The target was a spore coat protein from Virgibacillus, or possibly one domain of it.

Target sequence: MDCHKCKGGKKVHLSLKDDHNCVCDKVKKIVQAQRQVEFDCDSSCHQFIQQLKGDQHRVQHTTIPFMLYCESTCKPFIGSGYVQKKTRCSSDHYYQYIETPFFKAKDVDKKCCAKLELLLPDTDFCCEHHCCDPCTCSYKDNPIKRFLATGVCLTVDLNKFIGINCLAPNTPVDMGAY

Starting minibinder sequence: GREYERLLRVIEEIRDRDGWLYDLFRRQAERYRDGDDDALRFIASMANFFMPDYEGFDEFFRYVRRRS

Backbone model:
Amino acid sequence: MDCHKCKGGKKVHLSLKDDHNCVCDKVKKIVQAQRQVEFDCDSSCHQFIQQLKGDQHRVQHTTIPFMLYCESTCKPFIGSGYVQKKTRCSSDHYYQYIETPFFKAKDVDKKCCAKLELLLPDTDFCCEHHCCDPCTCSYKDNPIKRFLATGVCLTVDLNKFIGINCLAPNTPVDMGAY
Amino acid sequence: GREYERLLRVIEEIRDRDGWLYDLFRRQAERYRDGDDDALRFIASMANFFMPDYEGFDEFFRYVRRRS
Repeated sequence: MDCHKCKGGKKVHLSLKDDHNCVCDKVKKIVQAQRQVEFDCDSSCHQFIQQLKGDQHRVQHTTIPFMLYCESTCKPFIGSGYVQKKTRCSSDHYYQYIETPFFKAKDVDKKCCAKLELLLPDTDFCCEHHCCDPCTCSYKDNPIKRFLATGVCLTVDLNKFIGINCLAPNTPVDMGAY
Repeated sequence: GREYERLLRVIEEIRDRDGWLYDLFRRQAERYRDGDDDALRFIASMANFFMPDYEGFDEFFRYVRRRS
């Protein structure tokens, strides 16, 4: 038995050591919650039951975005990748580099290998280059309003992180549609 | 351009405070210089989230708004 390998009468050290990874446990719970919301939304009976309970206007977000903190540096992990985009004036495609500390967990296996989708933070900040007119861009008045789902995924070993910062539930907008 | 040079000055002031943010913002500023307009929206979002009280960013984004 793993816990029974204590030696002597003072077992405080062994009992203080935990074999599970708290980041991995949190990400597993996040994936389970996101899937439960997805399952409930697919059922017409579930919709009618919620209407009977008076929850007709309750917002059902699909995603708990989070940041991860690297074990070796104690800094936010920055995911990076490339998004394929179309040139506006032609049919050509190009790859645009992206990086972000924000993620959506898509899956986690029993070895705590997780598939993460990169989420880009977005705000209503705008300028002439972004075609916002009329623009009420104030840096301080425009916090992160949404996350953009990039479709860019990477696989990480959750055992390599010392911390996770979960954000309030959100429904990311597909980057291609935005 | 002039926007890029102002952005660099604002970012330089955070070098000693938050080195990882400094590095990230420098890379994003270079992408903005090179024509990635989404980089500026990223900087604005991150600055609001991590550095909501830094007046340098507030002044910079007001400058950008005035030019639009």

All structures and binding effects described here were predicted by computation, not measured.

## Variant 1

The binder received L24->Q in helix 2 and F50->D in helix 3. L24 had rested against the target's E99, and F50 against its M67. Computed binding went down sharply, and no reliable bound structure emerged. Both replacements put polar groups where hydrophobic ones had been, so either could have been responsible. The starting design remained the parent sequence.

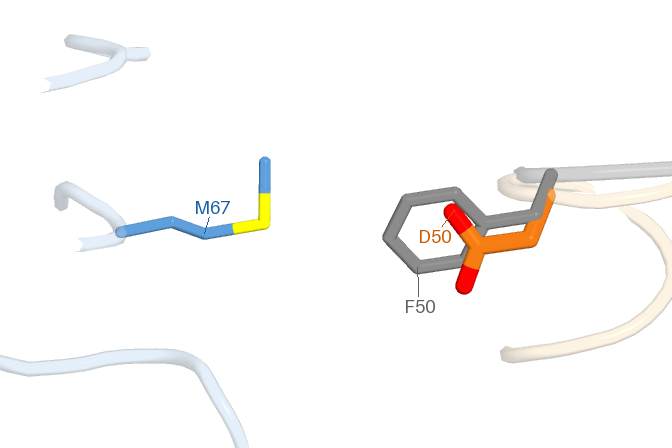
F50->D overlaid on the parent's pose near target M67, with the old side chain gray, the new one orange and target residues blue. Each close-up shows one of several predicted models, with close polar atoms joined by dashes; only those that persist from model to model count as bonds in the text.

## Variant 2

R31->K was paired with F49->R. In helix 2, R31 had touched target Y97 and formed a salt bridge with E99, while F49 in helix 3 had sat among target M67, F102, I144 and L167. The pair was predicted to destabilize the complex greatly, leaving the binder's placement uncertain. Lysine kept the charge at 31, so putting arginine into a hydrophobic pocket was the likelier cause, though neither was tested alone.

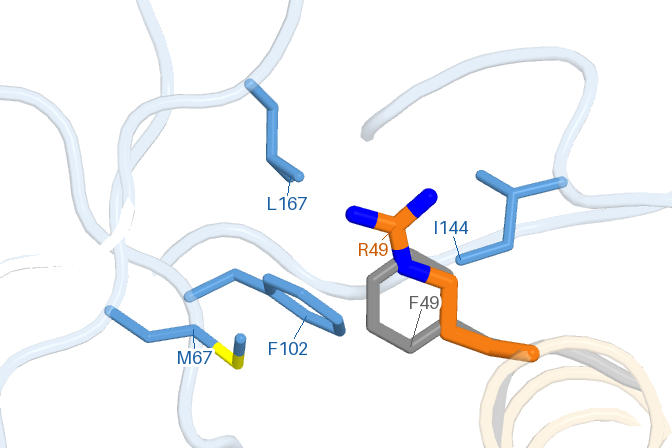
F49->R overlaid on the parent's pose, with target M67, F102, I144 and L167.

## Variant 3

This variant combined F49->Y, in the same pocket, with R66->A in helix 4, where the arginine had no lasting target contact. Computed binding went up, and both replacements entered the parent sequence. Y49 lay against target M67, I144 and L167 but no longer F102, and A66 stayed clear of the target. Tyrosine preserved an aromatic ring for the pocket, but the contacts did not explain the gain or assign it to either replacement.

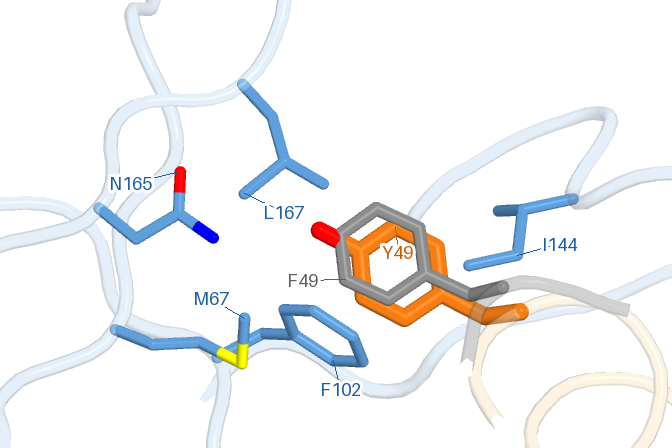
F49->Y with target M67, F102, I144, N165 and L167.

## Variant 4

D58->N removed a negative charge from helix 4, where D58 had hydrogen-bonded to target S138 and touched Y139. Computed binding was essentially unchanged, and the parent sequence was kept. N58 leaned on target K140 instead. Binder N48 and F61 left target Y139 while R62 reached it, and binder A44 and S45 met target N142 and I144, respectively. These gains and losses may have cancelled out.

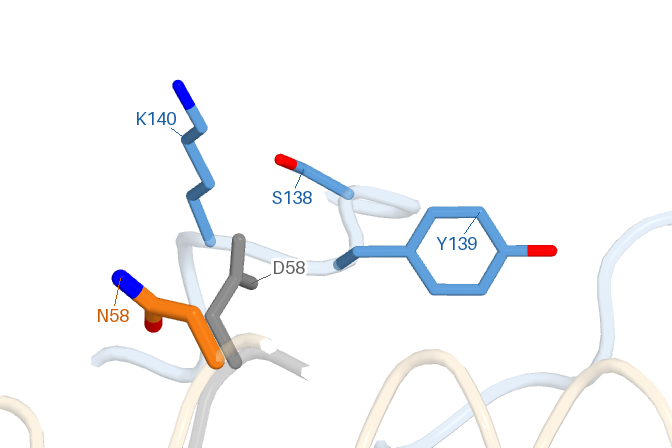
D58->N with target S138, Y139 and K140.

## Variant 5

Helix 2 took L24->W and Q28->L. Both old residues had met target E99, L24 by packing and Q28 through a hydrogen bond. Computed binding fell steeply, and the model found no convincing way to dock the binder. Tryptophan may have been too bulky, and leucine could not hydrogen-bond to the glutamate, but their effects were not separated.

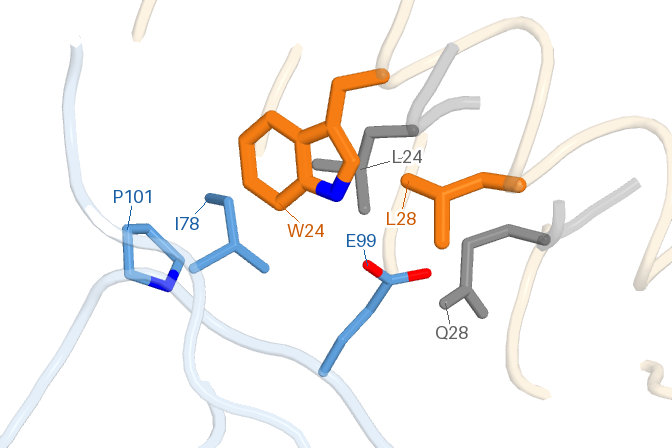
L24->W and Q28->L with target I78, E99 and P101.

## Variant 6

N48->W in helix 3 came with M51->L in the following loop. N48 had hydrogen-bonded to the backbone of target Y139 and K140 and touched Y139 and P143, while the backbone of M51 had bonded to Y139. A large destabilization of the complex was predicted, with no dependable bound structure. A big indole ring probably could not reproduce the small amide's bonds to the target backbone, although this variant alone could not clear M51->L.

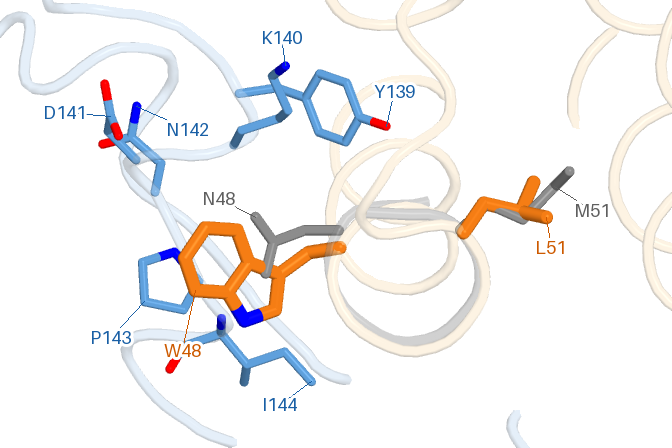
N48->W and M51->L overlaid on the parent's pose, with target Y139 through I144.

## Variant 7

L24->W was tried with Y49->F. L24 had contacted target E99, and Y49 target M67, I144 and L167. Computed binding went far down, and the binding geometry was unresolved. Phenylalanine had already fitted the pocket in the starting design, and variant 5 had also carried W24, so suspicion fell mainly on the tryptophan.

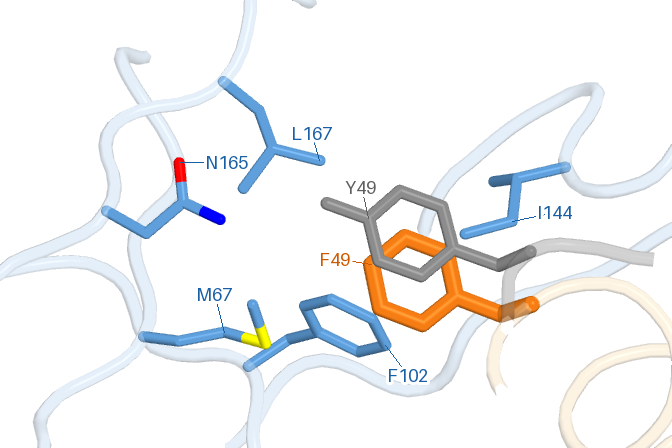
Y49->F with target M67, F102, I144, N165 and L167.

## Variant 8

The only replacement was F42->M, at a helix 3 position lying against target T100 and P121. It was predicted to destabilize the complex strongly. M42 touched the same two residues, but the binder shifted and its Y49 lost target I144. The flat, rigid ring probably seated the helix in a way that a flexible hydrophobic chain could not.

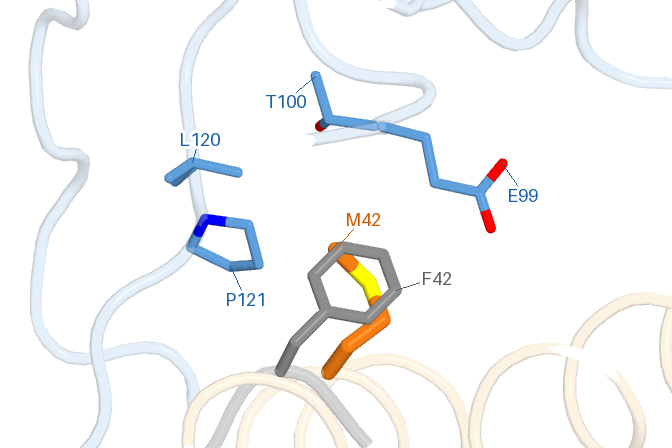
F42->M with target E99, T100, L120 and P121.

## Variant 9

M51->L was made alone, at the loop residue whose backbone had bonded to target Y139. Computed binding held about level, and the replacement was not carried forward. L51 had no persistent target contact, and binder A44 lost target F125. Those contacts appeared dispensable, and the result pointed to N48->W as the main problem in variant 6.

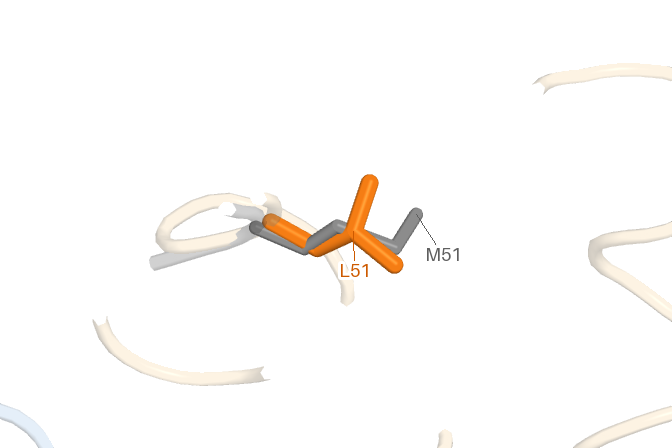
M51->L, with no target residue near enough to draw.

## Variant 10

A47->M lengthened a helix 3 side chain that had sat against target Y139. This one replacement sent computed binding sharply down, and the binder could not be placed with confidence. There was probably little room beyond alanine's methyl group, either against the target or within the binder's own fold.

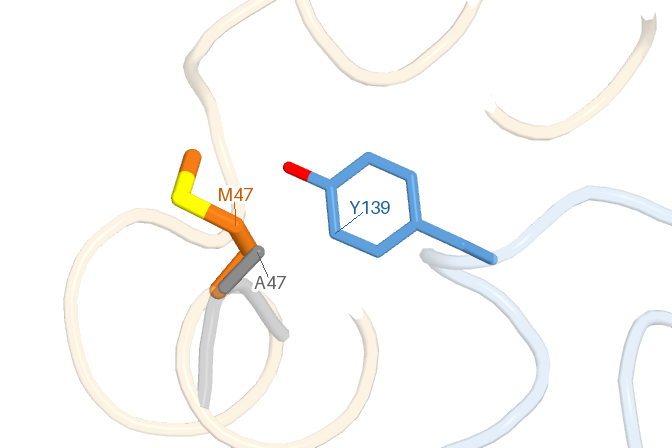
A47->M overlaid on the parent's pose, with target Y139.

## Variant 11

L40->Q in helix 3 accompanied F57->M in helix 4. L40 had packed against target F125, and F57 against target Y139. Together they were predicted to destabilize the complex severely, and no trustworthy pose remained. Each may have weakened packing against an aromatic ring, one by adding polarity and the other by giving up its own ring. Their shares were unknown.

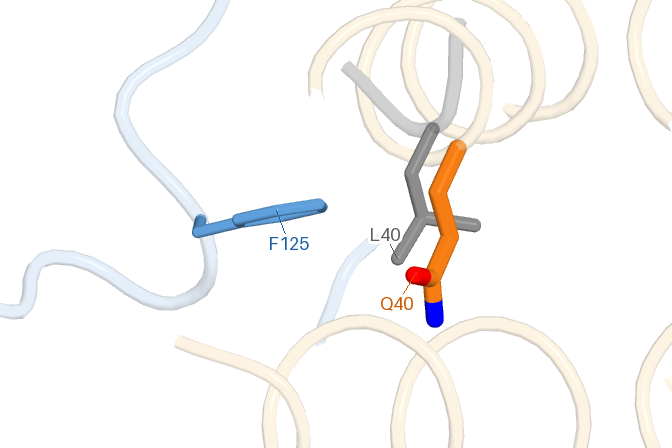
L40->Q overlaid on the parent's pose, with target F125.

## Variant 12

F42->D and F50->D turned two helix 3 rings into carboxylates. F42 had covered target T100 and P121, and F50 had touched target M67. Computed binding dropped heavily, with no well-defined complex. Aspartate offers little nonpolar surface and is costly to bury, and at 42 it would also have been near the target's acidic E99.

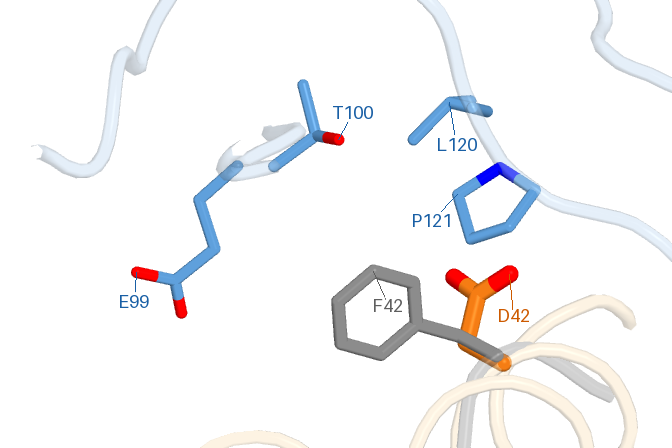
F42->D overlaid on the parent's pose, with target E99, T100, L120 and P121.

## Variant 13

D34->R reversed a charge in helix 2, at a position with no regular target contact. The replacement was predicted to stabilize the complex and joined the parent sequence. R34 made no regular contact either, so direct interactions did not explain the gain. Longer-range electrostatics or arginine's greater preference for helices may have contributed.

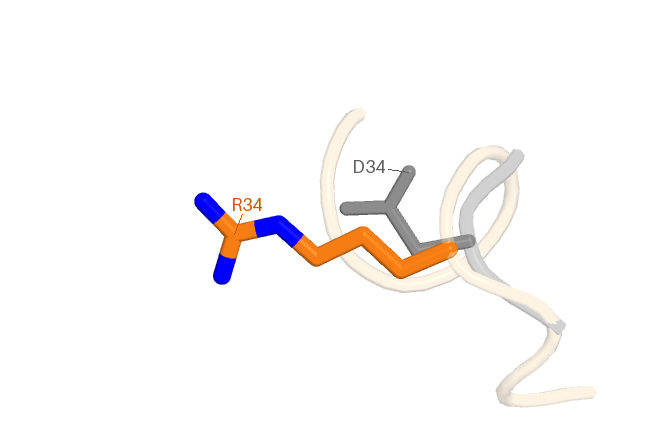
D34->R, with no target residue close enough to show.

## Variant 14

L24->R was combined with F57->W. L24 had lain against target E99, whereas F57 only grazed target Y139 in this parent. Computed binding went down a long way, and no credible docking was found. Arginine's potential to pair with E99 did not rescue the variant. Position 24 may have needed a compact hydrophobic residue, or W57 may have crowded the binder's helices.

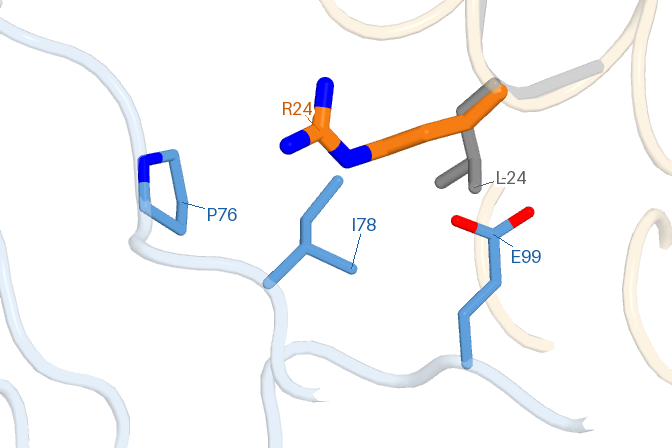
L24->R overlaid on the parent's pose, with target P76, I78 and E99.

## Variant 15

The replacements were D36->N, in the loop before helix 3, and S45->A within that helix. D36 had hydrogen-bonded to target Q96. S45 had touched target P121 and D122 and bonded to the backbone of D122 and T123. Computed binding rose, and this became the parent sequence.

N36 kept the bond to Q96 and also packed against it, while A45 fitted against P121, D122 and T123 without the serine's hydrogen bonds. Binder R31 regained target Y97 and its salt bridge to E99, as binder Q28 lost its bond to E99. A small, helix-favoring side chain at 45 or one less negative charge at 36 could have helped, but neither was isolated.

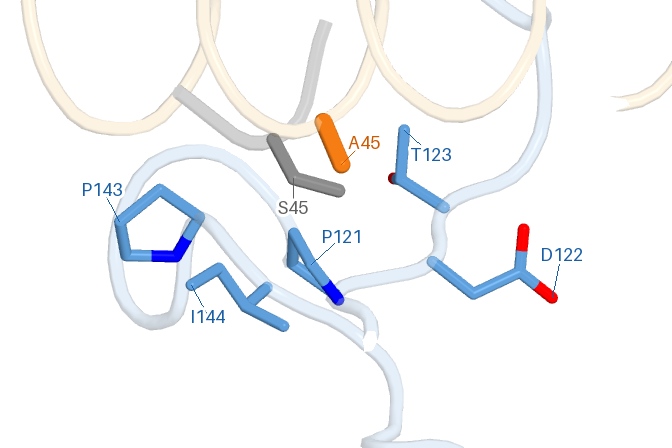
S45->A with target P121, D122, T123, P143 and I144.

## Variant 16

R27->H in helix 2 came with A45->N. R27 had packed against target E99 and formed a salt bridge with it, and A45 had nestled against target P121, D122 and T123. The prediction was a greatly destabilized complex with no settled pose. Histidine, shorter and mostly neutral, was unlikely to maintain the salt bridge, and asparagine may have overfilled a site that had accepted serine and alanine.

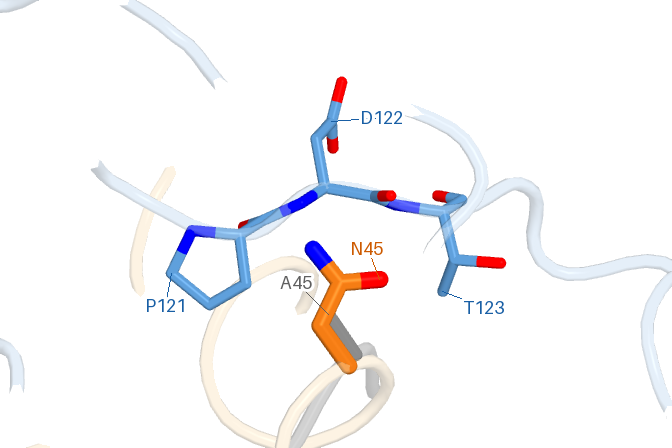
A45->N overlaid on the parent's pose, with target P121, D122 and T123.

## Variant 17

F42->I was paired with F61->Y in helix 4. F42 had contacted target E99, T100, L120 and P121, and F61 had rested on target F125. Computed binding fell by a wide margin.

Y61 still met F125, but I42 reached only T100 and P121. Helix 2 also changed partners: W20 lost its bond to the backbone of target P76, L24 left target E99, and R31 traded its E99 salt bridge for a bond to the Y97 backbone, while Q28 picked up E99. As in variant 8, losing the ring at 42 was a plausible cause, though Y61 could have contributed.

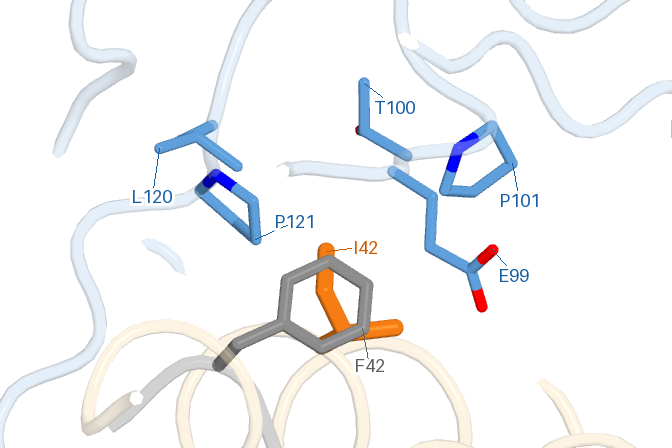
F42->I with target E99, T100, P101, L120 and P121.

## Variant 18

Y49->F alone removed the hydroxyl from a ring surrounded by target M67, F102, I144 and L167. Computed binding went down, so tyrosine stayed. F49 kept all four neighbors. Binder A47, M51 and F57 gained contacts with target Y139, while binder N36 stopped packing against target Q96 and binder D58 lost its salt bridge to target K140. The result supported a role for F49->Y in variant 3, though the pocket contacts did not reveal what the hydroxyl contributed.

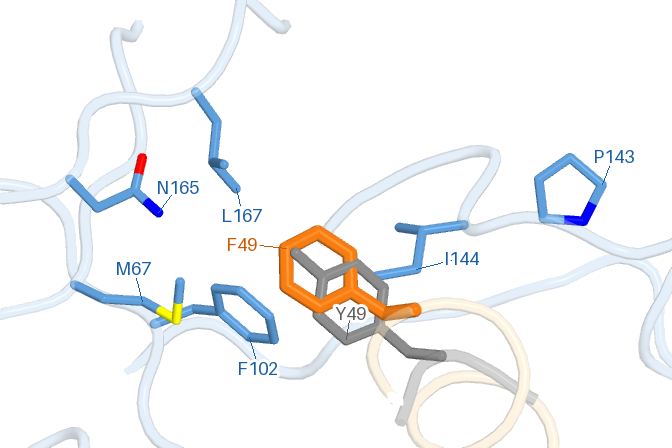
Y49->F with target M67, F102, P143, I144, N165 and L167.

## The resulting design

Variant 15 was the best overall, carrying D34->R, D36->N, S45->A, F49->Y and R66->A. Its computed binding was far above that of the starting design, and its interface was predicted with confidence.

Final sequence: GREYERLLRVIEEIRDRDGWLYDLFRRQAERYRRGNDDALRFIAAMANYFMPDYEGFDEFFRYVRARS

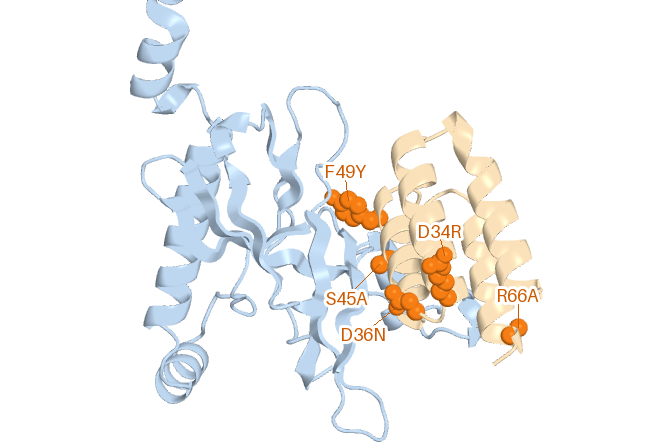
The whole final complex, with the target pale blue, the binder pale orange and side chains that differ from the start as orange spheres.

## What the target wanted

The predictions favored a largely hydrophobic helix 3 at the center of the interface. The clearest preferences were phenylalanine at binder position 42, against target E99, T100, L120 and P121, and tyrosine over phenylalanine at 49, in the pocket of target M67, F102, I144 and L167. Binder M46 and F50 extended this packing, and N48 supplied a compact polar side chain by target Y139 and P143. Small residues were favored at binder positions 45 and 47.

On helix 2, the favored design set W20 against target K75, P76, I78 and P101, kept leucine at 24, and paired R27 and R31 with target E99. Elsewhere, binder L40 and F61 covered target F125, and binder N36 bonded to target Q96. Binder D38, R41 and D58 formed salt bridges with target K85, D122 and K140, respectively, although an earlier parent had tolerated asparagine at 58. Many of these residues were never varied alone, so their importance was inferred from the modelled contacts.

The predictions argued against giving up the ring at binder position 42 or enlarging 47. With less certainty, because the replacements came in pairs, they also disfavored added bulk at 45 and 48, replacing L24, and placing charges at 42, 49 or 50.